Biochemist: The target is a DUF4440 domain-containing protein, possibly just one domain of it. Its sequence is: MLLLTLPLLAAGLAAAPSPAEDLRQQIRQADTQLFAVAFEACDADRAAAMTTEDMEFFHDKDGKSASSREDFRRSVANMCSNARKGGWSLRRELVEPSLQVFPLHDERALEIGDHRFHERGKDGVERWVGQARFIQVWRRVDGRWLAERVISYDHRAAD
The starting binder is a 90-residue minibinder: MSDERIEKFIDTVLREGPPTERRVLFTIRQFMFFGDPPTDDEIDELLERLKKRYKKVVKEEGGGDDDSDEAIDRMFERIRRAVLRLLGRE

The two are predicted to dock like this:
């Protein structure tokens, strides 16, 4: 009795993502990388390079907080300098179930969701410190998604 | 720091309840992200105005025995120290 056990090559591969699912994955990756670079790595130059030159940032507690890539770079550098002096670091979490992504005209995408902010203090413990909602417009430039408009609103401290 | 920004800070902190350390620190982080950090004098002014506003709120709402002026003063002493630690100044 000779049973040929052929190894099944991965012929059951999942279907390719739809264009909508593919866009959602691209924007998720760009979004999480931007805030990881800006907040966790504290690399203001790299974070600014992930935005358009004419980017604008709006914050419900501070109004128009950046009117250009350079304003955004300076804001990130300032926050990171304060974090180093205080011995803490910040992490921004995208709340995955809340994420919605829609195509727009002219090589753009709309991103809507919720995010949470976490702080690691000198004791090495990470704590949830606050949350907000966000709306972001991304523009595809030379095959890369750059943040063009960033709106963070409804900021609330955790509790 | 302008009067408008101070009032916005105070309103933001008090909107959801007592001015706990967590609420004050979170609000300072939000305000500092896009601007210069406050000086020690600006922190003292901001916290004194917040404390005064909170004492008025407590009186108008008929707060409990644990909301005495002395208890609020001690609470704000802790908050001030926490703010200075956040800014690397203590």
């Amino acid at each position: 009795m000779l049973l040929l056990t052929l190894p099944l090559l991965a012929a059951g591969l999942a279907a390719a993502p739809s264009p909508a699912e593919d866009l959602r994955q691209q924007i998720r990756q760009a979004d999480t990388q931007l805030f990881a670079v800006a907040f966790e790595a504290c690399d203001a130059d790299r974070a600014a390079a992930m935005t358009t030159e004419d980017m604008e940032f709006f914050h419900d507690k501070d109004g128009k907080s950046a009117s250009s890539r350079e304003d955004f770079r300076r804001s990130v550098a300032n926050m990171c300098s304060n974090a180093r002096k205080g011995g803490w670091s910040l992490r921004r979490e995208l709340v995955e179930p809340s994420l919605q992504v829609f195509p727009l005209h002219d090589e753009r995408a709309l991103e809507i969701g919720d995010h949470r902010f976490h702080e690691r203090g000198k004791d090495g413990v990470e704590r949830w410190v606050g949350q907000a909602r966000f709306i972001q417009v991304w523009r595809r430039v030379d095959g890369r998604w750059l943040a063009e408009r960033v709106i963070s609103y409804d900021h609330r401290a955790a509790d | 720091m302008s009067d408008e920004r101070i009032e916005k800070f105070i309103d933001t902190v008090l909107r959801e309840g007592p001015p706990t350390e967590r609420r004050v620190l979170f609000t300072i982080r939000q305000f500092m992200f896009f601007g210069d950090p406050p000086t020690d004098d600006e922190i003292d002014e901001l916290l004194e105005r917040l404390k005064k506003r909170y004492k008025k709120v407590v009186k108008e709402e008929g707060g409990g025995d644990d909301d005495s002026d002395e208890a609020i003063d001690r609470m704000f002493e802790r908050i001030r120290r926490a703010v200075l630690r956040l800014l690397g100044r203590e």
How does it sit?

Structural biologist: Mostly through its first two helices. On helix 1, Arg5 forms a salt bridge with the target's Asp62, while Lys8 and Thr12 lie against the target's Lys61. On helix 2, Phe26 is buried among the target's Phe117, Val129 and the 155–157 loop, Arg29 pairs with the target's Glu119, and Phe33 and Phe34 cover more of the surface. Leu86, on helix 4, meets the target's Trp88. All of this, poses and outcomes alike, is a structure model's prediction that no experiment has checked.

Biochemist: Take glutamine in place of Gly35, in the loop after helix 2. The glycine only grazes the target's Asn78. If the parent acquires this swap, which way would binding move?

Structural biologist: Upward, most likely, and by a wide margin, so this candidate becomes the parent. The Gln35 side chain hydrogen-bonds to the target's Asp62, and its backbone bonds to the target's Asn78 and Asn82. Arg5 loses its salt bridge with Asp62, yet the prediction still favors the swap. Probably a polar side chain suits this polar patch, where glycine has none to offer.

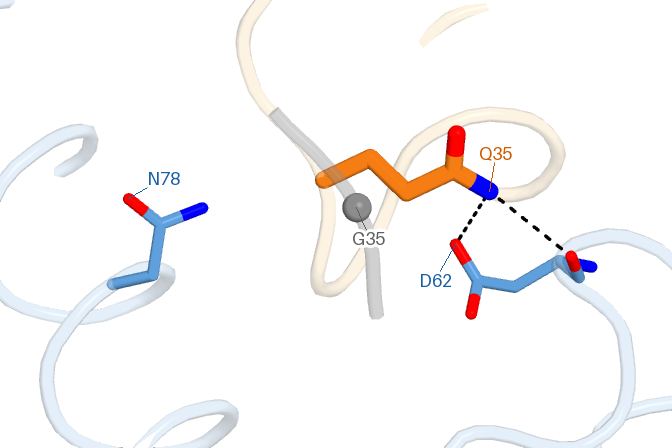
Glutamine in place of Gly35, with the old residue gray, the new one orange and the target's Asp62 and Asn78 blue. These views use one predicted model apiece and draw its polar contacts as dashes; a bond that most other predictions lack is treated as absent in the text.

Biochemist: Next, alanine in place of Thr12, on helix 1. The threonine packs against the target's Lys61. Does the swap strengthen binding?

Structural biologist: No, binding is predicted to get weaker, and the parent stays. Ala12 still rests on Lys61, but Arg29 loses its packing on the target's Trp88, and Gln30 loses a backbone bond to the target's Asp62. Those distant losses may matter more than the small change at position 12 itself.

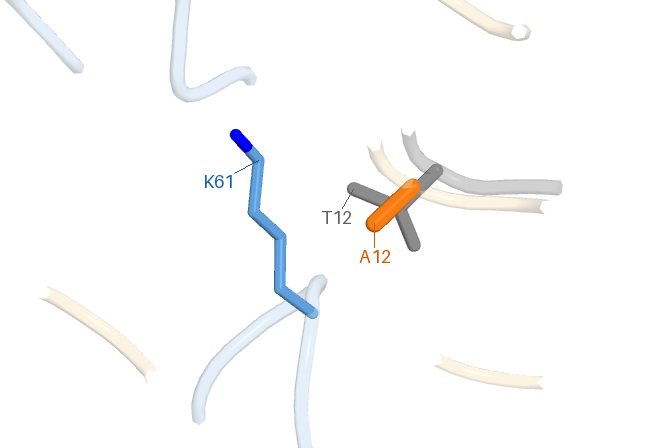
Alanine in place of Thr12, beside the target's Lys61, with the old binder laid onto the new pose.

Biochemist: Now three swaps together: glutamine in place of Arg23, aspartate in place of Thr27, and lysine in place of Leu86. Arg23 packs on the target's Ala157 and pairs with its Asp159; Thr27, also on helix 2, touches nothing steadily; Leu86 grazes Gly86 and Trp88 of the target. Does binding survive?

Structural biologist: Yes, and it is predicted to improve, so all three carry forward. Gln23 bonds to the target's backbone at His155 and Ala157. Asp27 forms a salt bridge with the target's Lys61, and Lys86 forms one with its Glu119. Two new pairings of opposite charge are a plausible reason, though the trio can't tell us which swap helps.

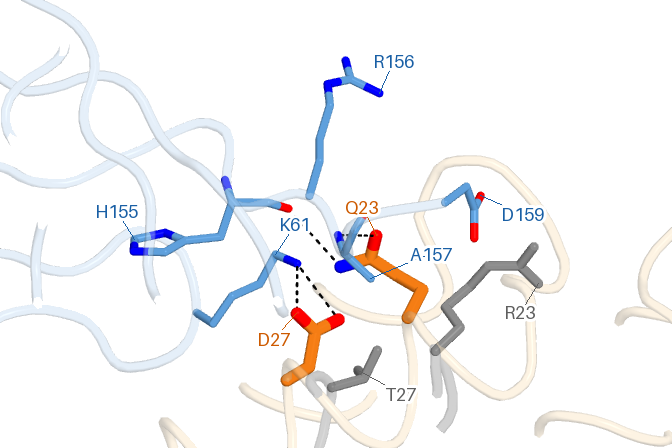
Glutamine in place of Arg23 and aspartate in place of Thr27, near the target's Lys61, His155, Arg156, Ala157 and Asp159.

Biochemist: Staying at that position, try threonine in place of Gln23. The glutamine holds the target's 155–157 loop. How does the swap change affinity?

Structural biologist: It probably lowers it, and by a lot; the parent stays. Thr23 keeps no steady contact, the whole modelled pose shifts, and Phe26 loses its packing on the target's Phe117 and Val129. The harm may come through that shift, but the contacts don't show why threonine would cause it.

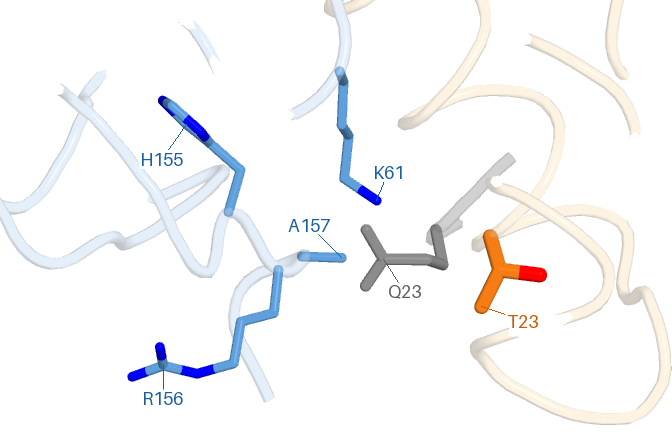
Threonine in place of Gln23, near the target's Lys61, His155, Arg156 and Ala157.

Biochemist: Another trio: lysine in place of Arg22, leucine in place of Asp36, and asparagine in place of Gly88. Arg22, on helix 2, skims the target's Ala157 to Asp159; Asp36, in the loop, skims Asn78; Gly88, near the binder's end, skims Lys85 and Gly86. Which way would binding move?

Structural biologist: Downward, most likely, so none is kept. Each new residue actually gains a contact: Lys22 with the 157–159 loop, Leu36 with Asn78, Asn88 with Lys122, all on the target. Meanwhile Gln23 loses part of its hold on the target's His155 and Arg156, and Thr12 leaves Lys61. Those losses may outweigh the gains, but no single swap can be blamed.

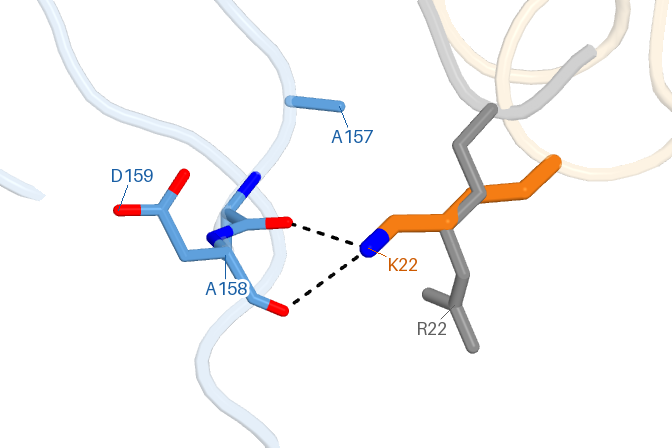
Lysine in place of Arg22, near the target's Ala157, Ala158 and Asp159.

Biochemist: What about glutamine in place of Phe9, asparagine in place of Arg22, and tyrosine in place of Asp27? Phe9, on helix 1, packs on the target's Lys61, and Asp27 pairs with that same lysine. Arg22 still skims the 157–159 loop. Does this strengthen binding?

Structural biologist: No, it is predicted to become far weaker, and the parent stays. The model can't place this candidate reliably, so there are no new contacts to read. The trio removes both an aromatic ring and a negative charge from around Lys61, which may be part of the cause, but the swaps can't be separated.

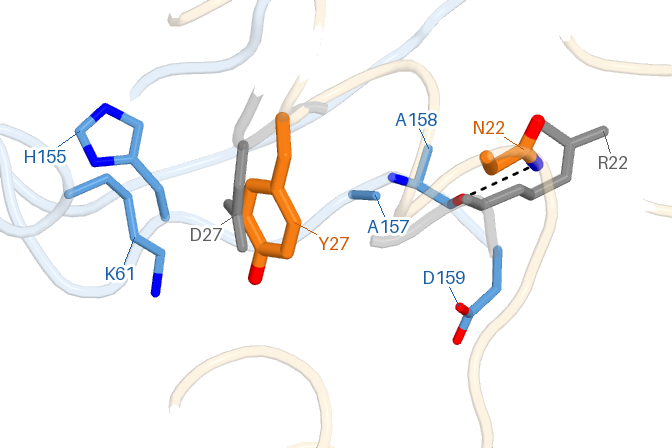
Asparagine in place of Arg22 and tyrosine in place of Asp27, near the target's Lys61, His155, Ala157, Ala158 and Asp159.

Biochemist: Back to Gln23, with its bonds to the target's backbone at His155 and Ala157. Does binding survive serine in its place?

Structural biologist: Yes, intact, by prediction; with no gain, the parent stays. Ser23 only brushes Ala157. So losing the glutamine's contacts isn't costly in itself, and it can't alone explain the drop with threonine. The contacts leave that difference open.

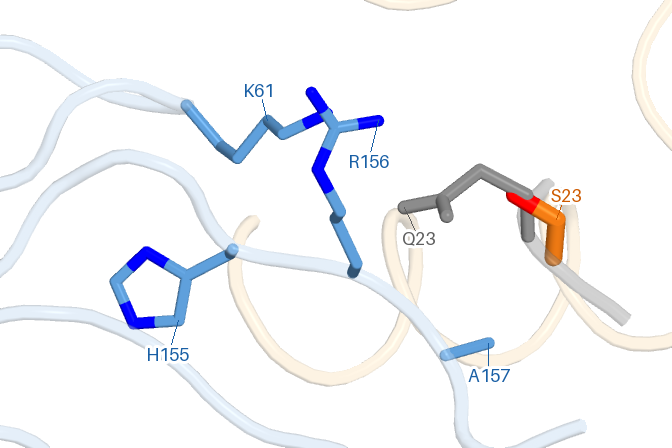
Serine in place of Gln23, near the target's Lys61, His155, Arg156 and Ala157.

Biochemist: And valine in place of Asp40, on helix 3? The aspartate has no steady contact with the target. How would affinity change?

Structural biologist: It is probably unchanged, and the parent stays. Val40 doesn't reach the target either, which fits a position outside the interface.

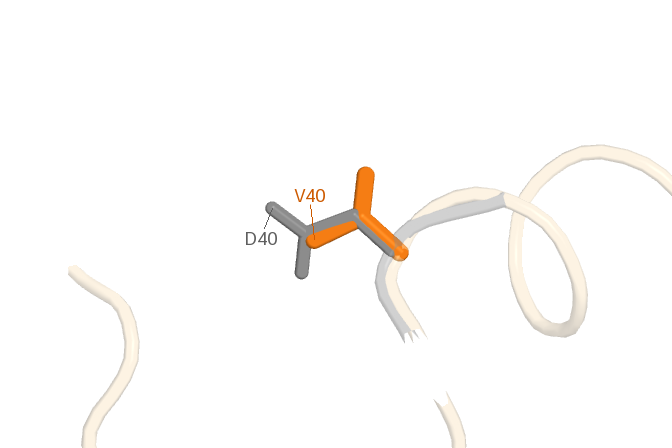
Valine in place of Asp40, with no target residue close enough to be drawn.

Biochemist: Consider leucine in place of Phe9, alone this time. The phenylalanine packs on the target's Lys61. If the parent acquires it, where does binding go?

Structural biologist: Downward, most likely, and a long way; Phe9 stays. Leu9 has no steady contact with the target, and Phe33 also loses its packing on the target's Trp88. Leucine is greasy too, so the likely lack is the size and flat aromatic face that phenylalanine lays against Lys61.

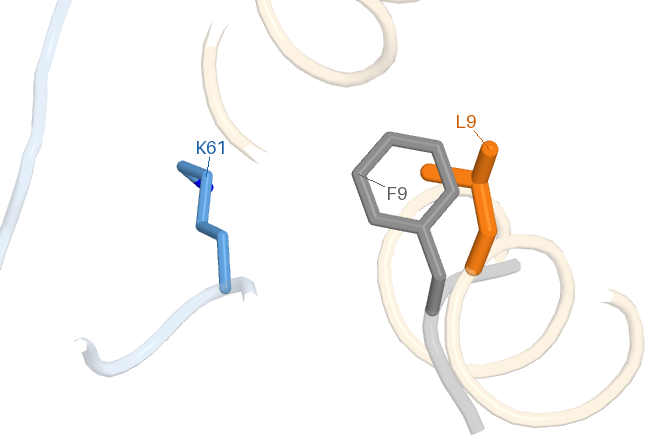
Leucine in place of Phe9, beside the target's Lys61.

Biochemist: Now histidine in place of Gly88, which merely skims the target's Lys85 and Gly86. Does it strengthen binding?

Structural biologist: No, binding is predicted to weaken, and the glycine stays. Yet His88 packs on Lys85, bonds to its backbone, and bonds to the target's Lys122. The contacts don't explain the loss; they only show that extra touches needn't mean a better prediction.

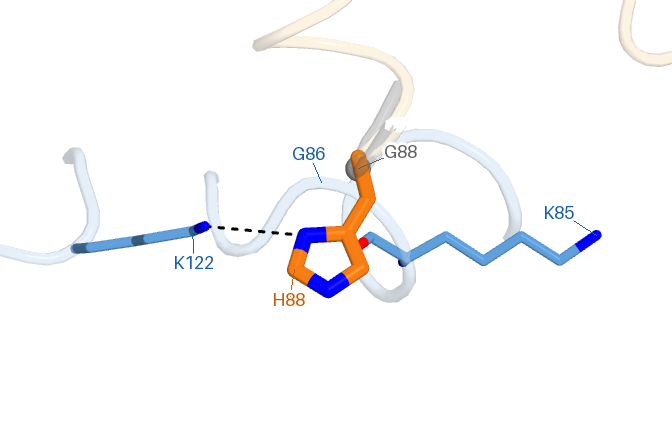
Histidine in place of Gly88, near the target's Lys85, Gly86 and Lys122.

Biochemist: Three more at once: alanine in place of Thr12, asparagine in place of Pro37, and threonine in place of Ala82. Thr12 packs on the target's Lys61, Pro37 in the loop skims Asn82, and Ala82 on helix 4 touches nothing steadily. Does binding survive?

Structural biologist: Yes, and it is predicted to improve, so the whole trio joins the parent. Ala12 still packs on Lys61, Thr82 stays clear of the target, and Asn37 hydrogen-bonds to the target's Lys85. That new polar contact is a reasonable candidate for the gain, but it isn't isolated. Alanine at 12 looked harmful alone in an earlier parent, so its own effect remains unsettled.

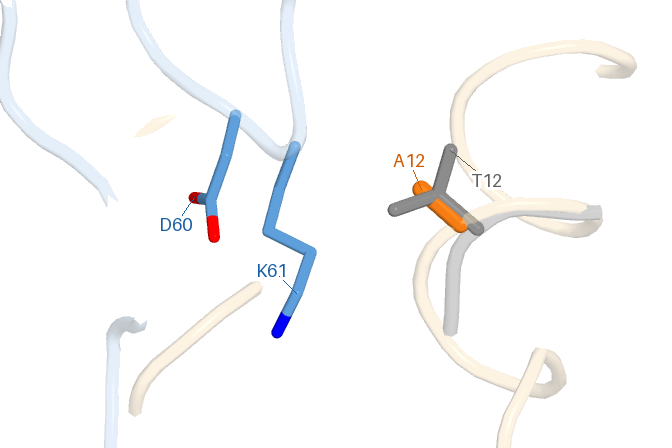
Alanine in place of Thr12, near the target's Asp60 and Lys61.

Biochemist: Then serine in place of Thr20, serine in place of Gln30, and valine in place of Phe31. Thr20 is in a loop away from the target; on helix 2, Gln30 packs on the target's His59 and Phe31 grazes Asp62. How does affinity change?

Structural biologist: It probably doesn't, and the parent stays. Ser30 still packs on His59 and adds a hydrogen bond, while Val31 packs on the target's Lys61 and Asp62. Arg29 and Phe33 each lose a contact elsewhere, so gains and losses may roughly cancel.

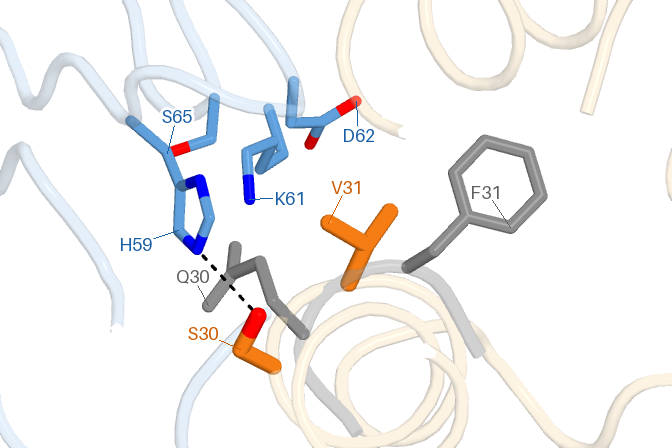
Serine in place of Gln30 and valine in place of Phe31, near the target's His59, Lys61, Asp62 and Ser65.

Biochemist: Try asparagine in place of Gln35, serine in place of Asn37, and histidine in place of Arg85. Gln35 now holds the target's Asn82 through its backbone, Asn37 bonds to Lys85, and Arg85 on helix 4 grazes Gly86. Which way?

Structural biologist: Downward, most likely; all three are dropped. Asn35 bonds to the target's Asp62 but loses the Asn82 contact, Ser37 no longer bonds to Lys85, and His85 only grazes the target. The shorter side chain at 37 may not reach that lysine, though the swaps' effects can't be separated.

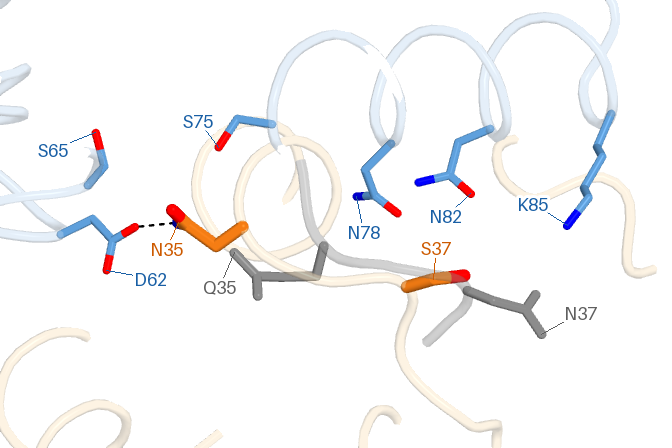
Asparagine in place of Gln35 and serine in place of Asn37, near the target's Asp62, Ser65, Ser75, Asn78, Asn82 and Lys85.

Biochemist: Next, glycine in place of Gln35, tyrosine in place of Asp36, and phenylalanine in place of Leu87. Gln35 holds Asn82, Asp36 grazes Asn78, and Leu87 on helix 4 packs on Asn82, all target residues. Does this strengthen binding?

Structural biologist: No, it is predicted to be much weaker, and the parent stays. Gly35 and Tyr36 only graze the target, Phe87 still packs on Asn82, and Asn37 loses its bond to Lys85. The loop's polar grip has loosened, which may contribute, but the blame is shared.

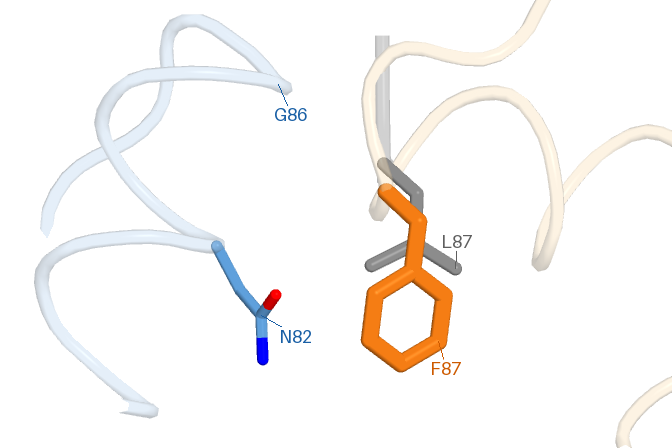
Phenylalanine in place of Leu87, near the target's Asn82 and Gly86.

Biochemist: And lysine in place of Ala12, glutamate in place of Arg22, and arginine in place of Gln23? Ala12 packs on the target's Lys61, Arg22 bonds to the backbone of Ala158, and Gln23 holds the 155–157 loop. Does binding survive?

Structural biologist: No, it is predicted to weaken greatly, and the parent stands. The model settles on no dependable pose. Lys12 would put like charge near Lys61, and Glu22 would do the same near the target's Asp159; repulsion is a plausible but unproven reason.

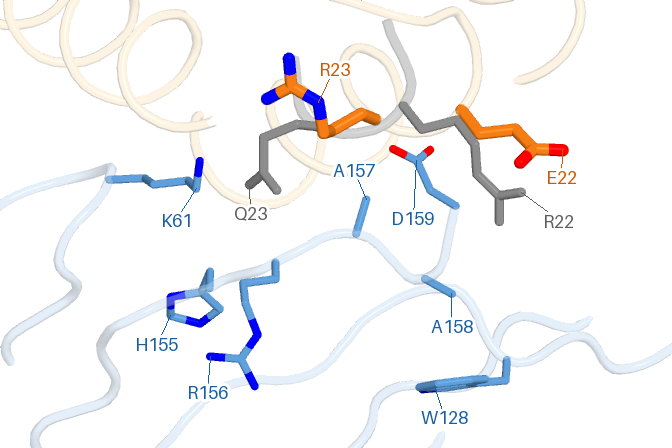
Glutamate in place of Arg22 and arginine in place of Gln23, near the target's Lys61, Trp128, His155, Arg156, Ala157, Ala158 and Asp159.

Biochemist: So which design stands as the overall best?

Structural biologist: The parent with glutamine at 35 and 23, aspartate at 27, lysine at 86, alanine at 12, asparagine at 37 and threonine at 82. It is predicted to be far better than the start: MSDERIEKFIDAVLREGPPTERQVLFDIRQFMFFQDNPTDDEIDELLERLKKRYKKVVKEEGGGDDDSDEAIDRMFERIRRTVLRKLGRE

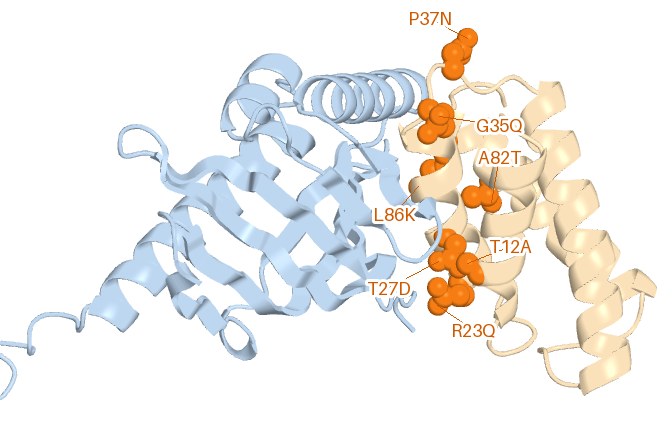
The whole final complex, target pale blue and binder pale orange, with side chains that differ from the start as orange spheres.

Biochemist: What does this target want from a binder?

Structural biologist: The predictions favor a large aromatic at position 9 against the target's Lys61; leucine fares far worse, and glutamine sits in a failed trio. Negative charge at 27 suits that lysine, and positive charge at 29 and 86 suits Glu119, though 29 is never varied and 27 and 86 change only in groups. Phe26, Phe33 and Phe34 form the greasy core, also untested.

In the loop, glutamine at 35 has the clearest support: it beats glycine alone, and replacing it with asparagine or glycine accompanies losses within trios. Asparagine at 37 looks useful for reaching Lys85, with the same doubt. Position 23 accepts glutamine or serine but not threonine. Position 12 is small in the best design, but alanine's own merit is uncertain.

Avoid adding positive charge beside Lys61 or negative charge beside Asp159, as a precaution rather than a proven rule. Leave Gly88 alone: histidine is predicted to weaken binding, as is a trio containing asparagine there. Above all, don't just count contacts; several candidates gain them and still fall behind.